Client: My target is 2-amino-4-hydroxy-6-hydroxymethyldihydropteridine diphosphokinase, a folate synthesis enzyme from Eubacteriales. The binder is a nanobody, numbered sequentially along its chain.

Target: MRAYLGLGSNLGDRAYYLEEAISALMSPTIKIVNTSRIYETEPWGVMDQPLYWNQVIEVETTLEPVDLLHACQEIELRLGRERKLHWGPRTIDIDLLLYDNRVSESEELTLPHPYLEDRAFVLAPLREISPKLVLPSGRSITDVSGEGKVHPLI

Starting nanobody: QVQLVESGGGLVQAGGSLRLSCTASGYISRAGFNAWYRQAPGKERELVAAIGIGGITEYADSVKGRFTISRDNTKNTVSLQMDSLKPEDTAVYYCNADFYDRETRRPEEFWGQGTQVTVSS

A model of the two together, with the target as the first chain:
Amino acid sequence: MRAYLGLGSNLGDRAYYLEEAISALMSPTIKIVNTSRIYETEPWGVMDQPLYWNQVIEVETTLEPVDLLHACQEIELRLGRERKLHWGPRTIDIDLLLYDNRVSESEELTLPHPYLEDRAFVLAPLREISPKLVLPSGRSITDVSGEGKVHPLI
Amino acid sequence: QVQLVESGGGLVQAGGSLRLSCTASGYISRAGFNAWYRQAPGKERELVAAIGIGGITEYADSVKGRFTISRDNTKNTVSLQMDSLKPEDTAVYYCNADFYDRETRRPEEFWGQGTQVTVSS
């Protein structure tokens, strides 16, 4: 099954946390297919926080959607736990954006991610790695811009 | 360039033990995971065991409790201890490494050439 994960970091060594998350996700059941560039995103309404760095990865997985979600959550805890004594709460976020063409509105997991079509920081990197993607809504990824300002990092 | 070299295969009687070793030559600073796969004649290659970041292990159901994967980062070595061997464990065993290259932003996968394990009854 094909899935897309959104990665975000706005604290500490952001590149390190994005790379560690990707490496920790790799397993026989989660294979990295593609990774976007890192995009820099202005924080919403708050000027004294570091800018978010966002990345989307495409994976091939044999895990069911809930099990993939739990794997992501364990990695968030591990990477956050490694750093929480020094700096604070949010070193890495890992969001399950899409799982094949599945739609779910369960209490535990919503697919597609609730704000997928509303956020440029997800849509821009997703469009980079899958420009022909048709979203479960039936819209092409090229027809959905989302809100927010993002730029790829060099 | 990473090259993986397996050793420790051979012929053993049922109920016996073998220890496979896989040593990386060249650059290997961080692997996403290391694994052992096996392939018997006429069958597809199958996962035997994997060890990931933080030492988290995974095993095929058919080998749980009998096989143990371990990694020694100071020696660039991944090992598979195989106890209570059965004739159905007979296969070519392959070492695998899959890591994320930060410069290319792509996974890179490496395979050894394989080592034969034969378990006689």

Where does it sit?

Consultant: Against a helix, the following loop and a neighboring strand. All structures and outcomes here are computed, not measured. The binder's Phe33, Leu47 and Ala50 gather around target Pro28, while Ile53 meets Ser23 and Ala24. In CDR3, Tyr100 and Pro107 cover target Ile22 and Ile32. Salt bridges join binder Arg30 to Glu20, Arg102 to Glu19, and Asp98 and Glu109 to Lys31. This design is the first template, the best so far against which variants are compared.

Client: Would a variant with Ile53 to Pro, Tyr100 to Phe and Pro107 to Ile outcompete the template?

Consultant: No, it is predicted to lose badly, with no reliable placement. All three changes alter contacts, with target Ser23, Ala24, Ile22 and Ile32, so none can be singled out.

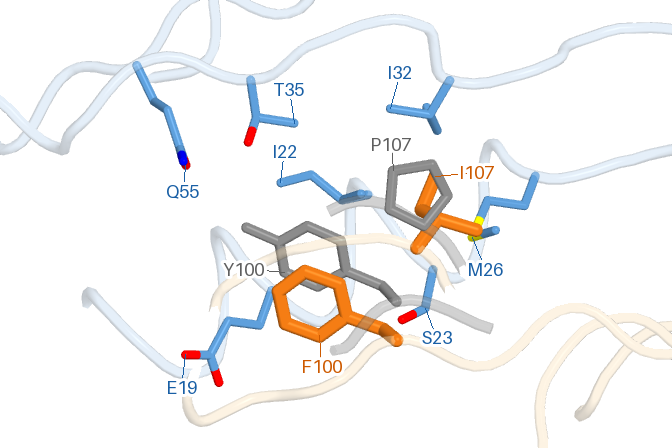
Tyr100 to Phe and Pro107 to Ile, overlaid on the earlier pose near target Ile22 and Ile32, with old side chains gray, new ones orange and target residues blue. Only one of the repeated predictions is pictured each time, with dashes for its possible hydrogen bonds; the description keeps to bonds found in a majority of the models.

Client: Is Phe33 to Tyr with Tyr100 to Phe an improvement or a regression?

Consultant: A large predicted regression, leaving the pose uncertain. CDR1 gains a hydroxyl beside target Met26 and Pro28, where burying it could be costly, and CDR3 loses one near Ile22.

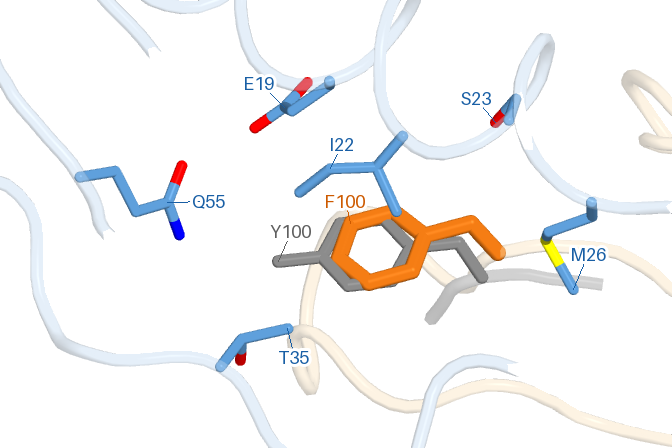
Tyr100 to Phe near target Ile22 and Thr35.

Client: With only Phe33 to Val, Ile56 to Lys and Arg106 to Ser, would binding stay the same?

Consultant: No, predicted binding falls sharply, and no pose is convincing. Valine may be too short to reach target Pro28, and lysine brings positive charge near Arg78. Binder Arg106 only grazes Asn34.

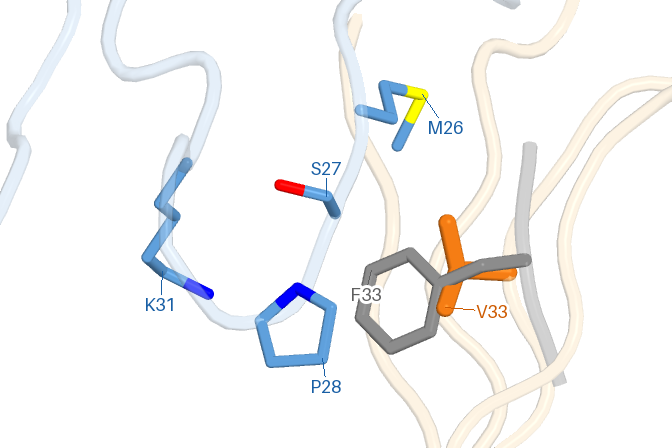
Phe33 to Val beside target Met26, Ser27 and Pro28.

Client: Would Asp98 to Tyr with Pro107 to Tyr beat the template?

Consultant: No, it is expected to trail far behind, without a settled pose. The salt bridge to target Lys31 is given up, and the new rings may crowd Met26 and Ile32.

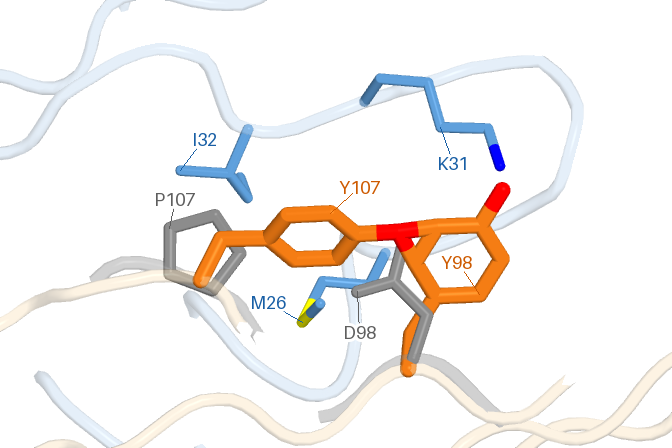
Pro107 to Tyr and Asp98 to Tyr, overlaid on the earlier pose near target Met26, Lys31 and Ile32.

Client: Are Glu58 to Thr, Arg102 to Asn and Arg105 to Phe a step forward or back?

Consultant: A long step back in the predictions, with no trustworthy placement. Binder Glu58 is marginal, but the arginines pair with target Glu19 and lie along Arg37. Removing their charge and reach plausibly loosens CDR3.

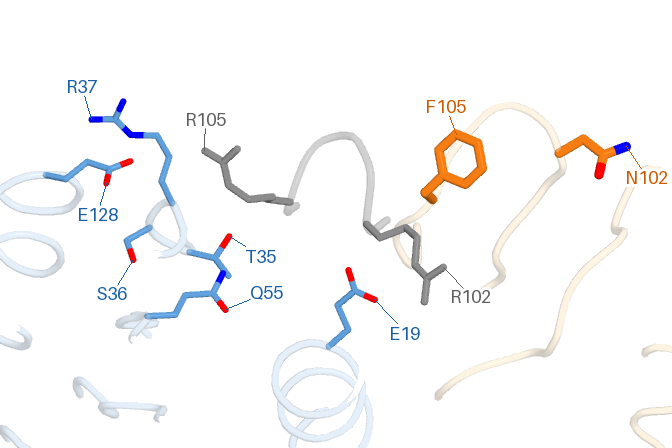
Arg105 to Phe and Arg102 to Asn, overlaid on the earlier pose near target Glu19, Thr35 and Arg37.

Client: Would Phe99 to Tyr with Pro107 to Tyr leave binding unchanged?

Consultant: No, computed binding drops steeply and the pose is unresolved. Binder Phe99 only brushes target Met26. Tyrosine at 107 again accompanies a loss, hinting at limited room by Ile32.

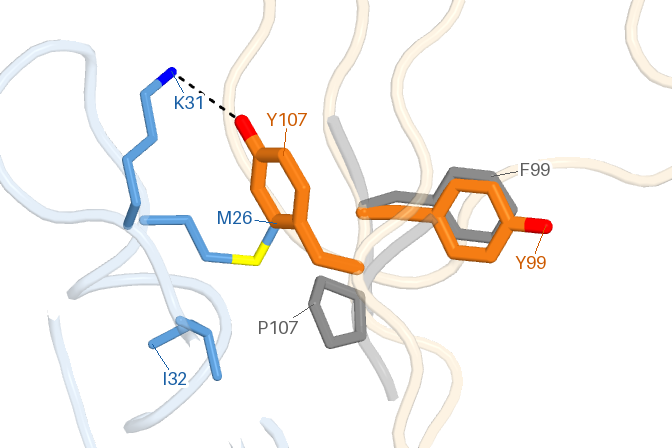
Pro107 to Tyr and Phe99 to Tyr near target Met26 and Ile32.

Client: Would Phe33 to Leu with Pro107 to Val outcompete the template?

Consultant: Yes, by a wide predicted margin, and it becomes the template. Leucine keeps target Ser27 and Pro28 but releases Met26, which valine now touches alongside Ile32. Binder Arg105 gains a hydrogen bond to the Thr35 backbone, and Glu58 reaches Pro28. Compact aliphatic groups may fit this surface better, outweighing losses such as binder Glu109's salt bridge to Lys31.

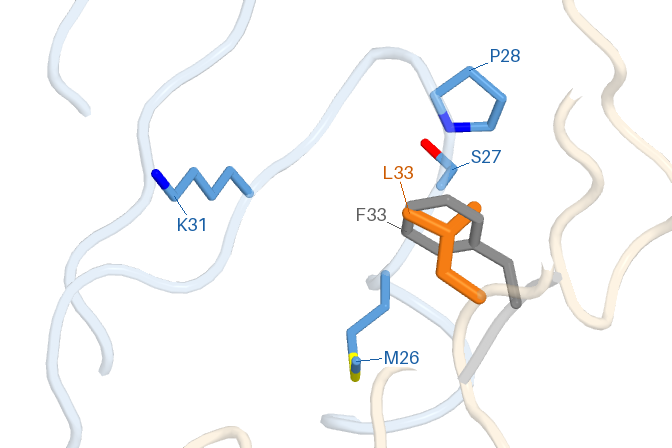
Phe33 to Leu beside target Met26, Ser27 and Pro28.

Client: Is Gly32 to Asn with Arg102 to Leu better or worse?

Consultant: Much worse, by prediction. Asparagine hydrogen-bonds to target Ser23, and leucine stays against Ala15 and Glu19, but it cannot form arginine's salt bridge. The pose shifts, binder Arg30 loses Glu20, and binder Asp101 approaches Glu19. The acidic helix seems to need positive partners.

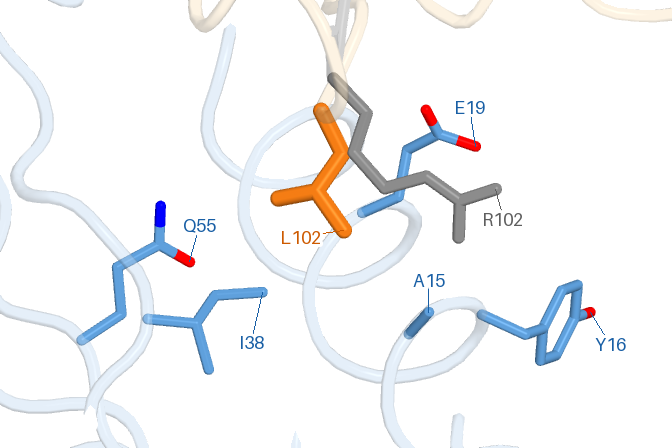
Arg102 to Leu near target Ala15, Glu19 and Ile38.

Client: If Gly32 to Leu, Glu58 to Tyr and Arg105 to Thr were the only differences, would binding hold?

Consultant: No, modelled binding decreases greatly, with no dependable pose. In this template Arg105 runs along target Ser36 and Arg37 to pair with Glu128, which threonine cannot do. Added bulk near Ser23 and Pro28 may also matter.

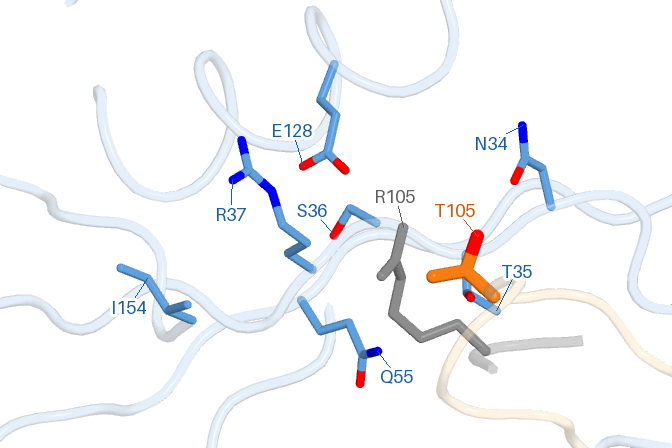
Arg105 to Thr near target Thr35, Arg37 and Glu128.

Client: Would Phe99 to Tyr with Tyr100 to Phe win out?

Consultant: No, it is predicted to lose heavily and cannot be placed reliably. Binder Tyr100 hydrogen-bonds to target Thr35 in this template, and phenylalanine lacks the hydroxyl for that. The faint Met26 contact leaves the role of position 99 unclear.

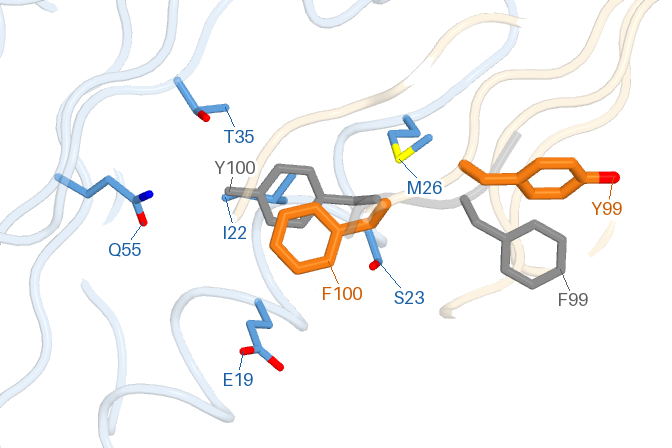
Tyr100 to Phe and Phe99 to Tyr near target Ile22, Met26 and Thr35.

Client: Do Gly32 to Asn, Gly54 to Leu and Arg105 to Tyr amount to an improvement or a regression?

Consultant: A large predicted regression. Asparagine bonds to target Ser23, and leucine reaches Ala24 and Arg78. Tyrosine rests against Thr35 and Arg37, but arginine's Thr35 hydrogen bonds and Glu128 salt bridge vanish, as does binder Tyr100's hydrogen bond. Those polar losses may outweigh the added contact.

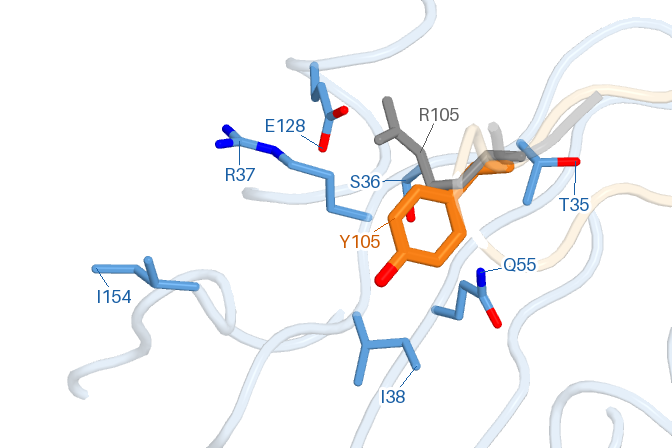
Arg105 to Tyr near target Thr35, Arg37 and Glu128.

Client: Would binding stay level with Asp98 to Gln, Tyr100 to Phe and Arg105 to Gly?

Consultant: No, it is expected to decrease. Position 98 still skims target Met26. Phenylalanine keeps tyrosine's nonpolar contacts without its hydrogen bond, and glycine retains only a backbone bond to Thr35, giving up Glu128. This loss is milder than the earlier ones, so the missing hydroxyl probably cannot explain those alone.

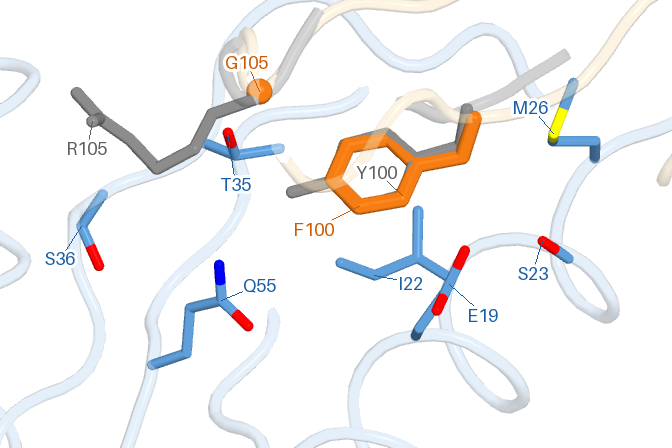
Tyr100 to Phe and Arg105 to Gly near target Ile22, Thr35 and Ser36.

Client: Would Gly52 to Gln, Ile53 to Leu and Gly54 to Leu outcompete the template?

Consultant: Yes, it is predicted to, and all three CDR2 changes carry forward. The glycines offer little contact, whereas Gln52 hydrogen-bonds to the backbone of target Ala24 and Met26. Binder Leu53 adds Glu20 to its contacts, and Leu54 nestles among Ala24, Ile75, Arg78 and Leu79, with a backbone bond to Arg78. Together they seem to fill unused space between two helices.

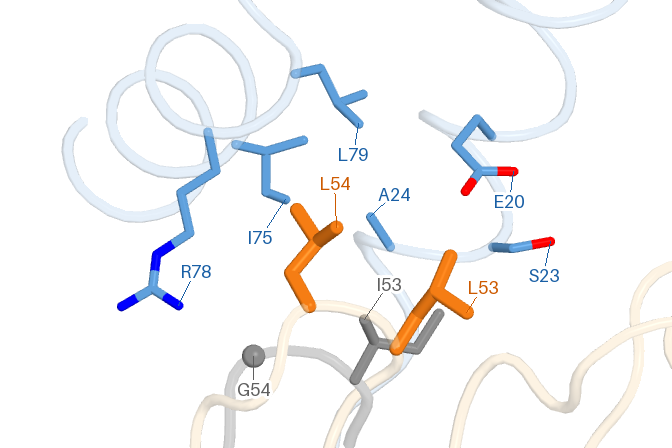
Ile53 to Leu and Gly54 to Leu near target Ala24, Ile75, Arg78 and Leu79.

Client: Is Leu53 to Gly with Leu54 to Val a gain or a loss?

Consultant: A predicted loss. Glycine gives up target Glu20 and Ala24, valine falls short of Ile75, and binder Gln52 loses its bond to Met26. This suggests the patch needs longer side chains.

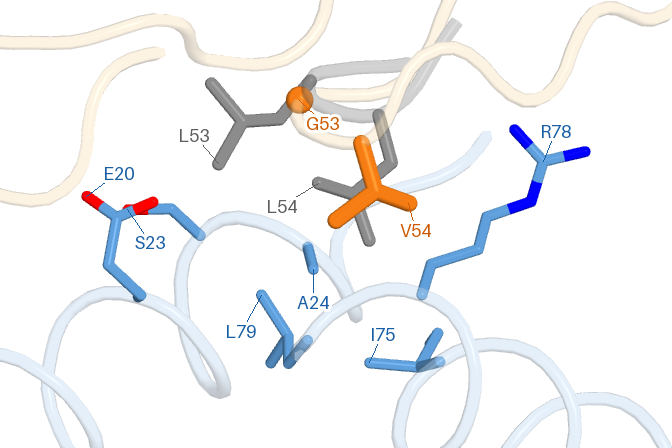
Leu54 to Val and Leu53 to Gly near target Glu20, Ala24 and Ile75.

Client: With just Glu58 to His and Asp98 to Leu, would binding remain the same?

Consultant: No, computed binding increases, making this the template. Histidine touches target Pro28 as glutamate does, leucine has less contact with Met26 than aspartate, and binder Gln52 settles against Met26. These contacts hardly explain the gain, though shedding two charges beside nonpolar surface may help.

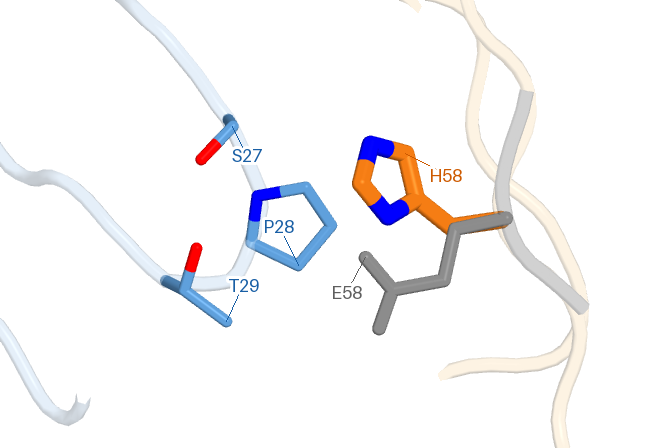
Glu58 to His beside target Pro28.

Client: Would Leu54 to Lys with His58 to Trp beat the template?

Consultant: No, it is expected to lose. Tryptophan still meets target Pro28. Lysine gains a salt bridge to Glu82 but abandons Ala24, Ile75 and the backbone bond to Arg78, while binder Gln52 and Tyr100 lose side-on contact with Met26. An exposed charge pair probably cannot replace that snug fit.

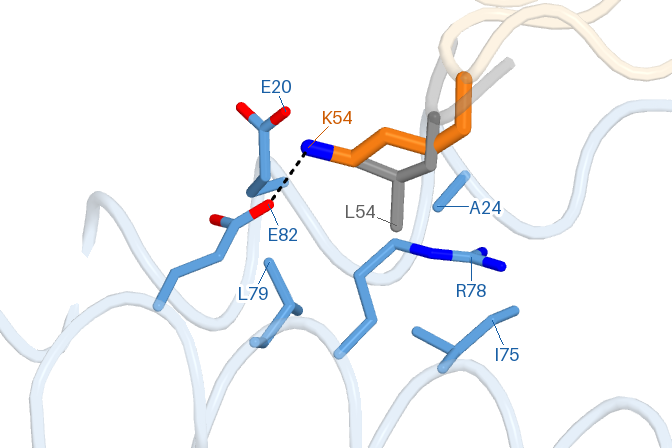
Leu54 to Lys near target Ile75, Arg78 and Glu82.

Client: Are Tyr100 to Leu, Arg102 to Gly and Val107 to Arg an improvement or a regression?

Consultant: A predicted regression. Leucine keeps target Ile22 and Met26 but loses Glu19 and Thr35, and glycine forfeits the Glu19 salt bridge. Arginine trades valine's contact with Met26 and Ile32 for a place beside the like-charged Lys31. Each could contribute.

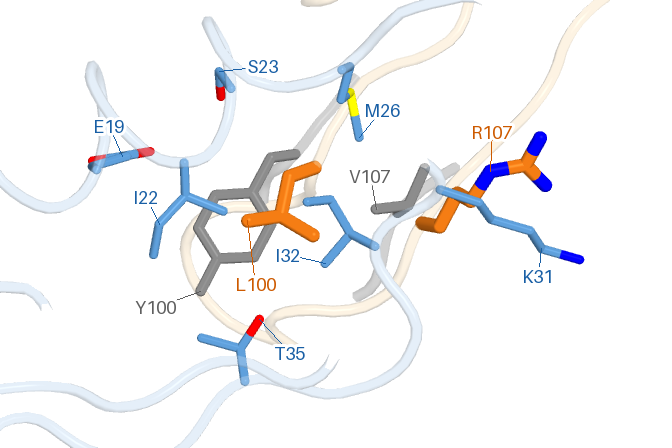
Tyr100 to Leu and Val107 to Arg near target Ile22, Lys31, Ile32 and Thr35.

Client: Would Gly32 to Leu, Leu98 to Val and Phe99 to Val leave binding unchanged?

Consultant: No, predicted binding falls greatly. Binder Leu32 presses against target Ser23 and Met26, Val98 stays marginal, and Val99 has no lasting contact. The unchanged Tyr100 loses Ile22, Met26 and its Thr35 hydrogen bond. Bulk at 32 or lost support from 99 may displace it.

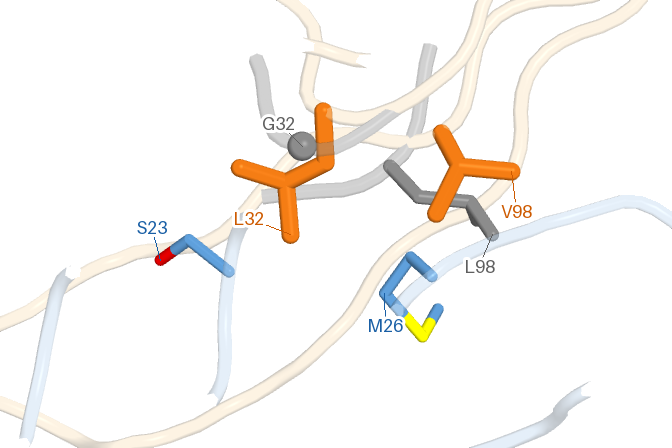
Gly32 to Leu and Leu98 to Val near target Ser23 and Met26.

Client: Which design is best overall?

Consultant: The one carrying Phe33 to Leu, Gly52 to Gln, Ile53 to Leu, Gly54 to Leu, Glu58 to His, Asp98 to Leu and Pro107 to Val. It is predicted to bind far better than the start, with a confidently modelled interface.

Final nanobody: QVQLVESGGGLVQAGGSLRLSCTASGYISRAGLNAWYRQAPGKERELVAAIQLLGITHYADSVKGRFTISRDNTKNTVSLQMDSLKPEDTAVYYCNALFYDRETRRVEEFWGQGTQVTVSS

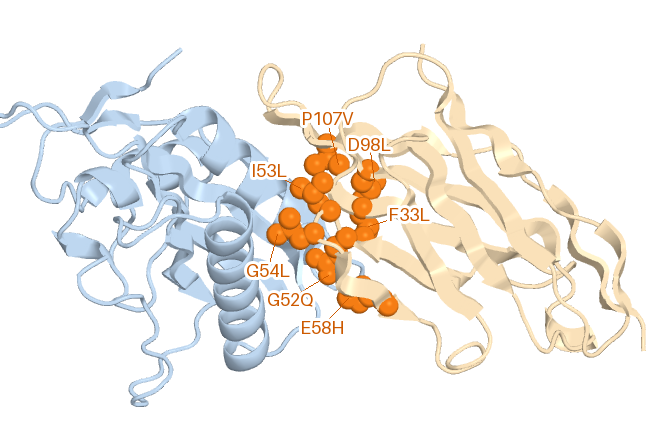
The final complex, with the target pale blue, the binder pale orange and side chains differing from the start as orange spheres.

Client: What does this target want from a binder?

Consultant: The predictions favor a close aliphatic fit bordered by polar anchors, although changes come in groups, so individual roles are inferred. On the binder, that means Leu33 against target Pro28, Val107 against Met26 and Ile32, and Leu53 and Leu54 spanning Ala24 toward Ile75. Binder Gln52 supplies hydrogen bonds to the target backbone, and Tyr100 both covers Ile22 and bonds to Thr35. Arginines at 30, 102 and 105 meet target Glu20, Glu19 and Glu128, while 58 and 98 seem to prefer nonacidic side chains.

The predictions argue against shortening the CDR2 leucines, putting charge at 54, placing tyrosine or arginine at 107, or stripping CDR3 of its anchors. They also favor keeping binder Gly32 and Phe99: both make little contact, yet every variant that changes either fares far worse.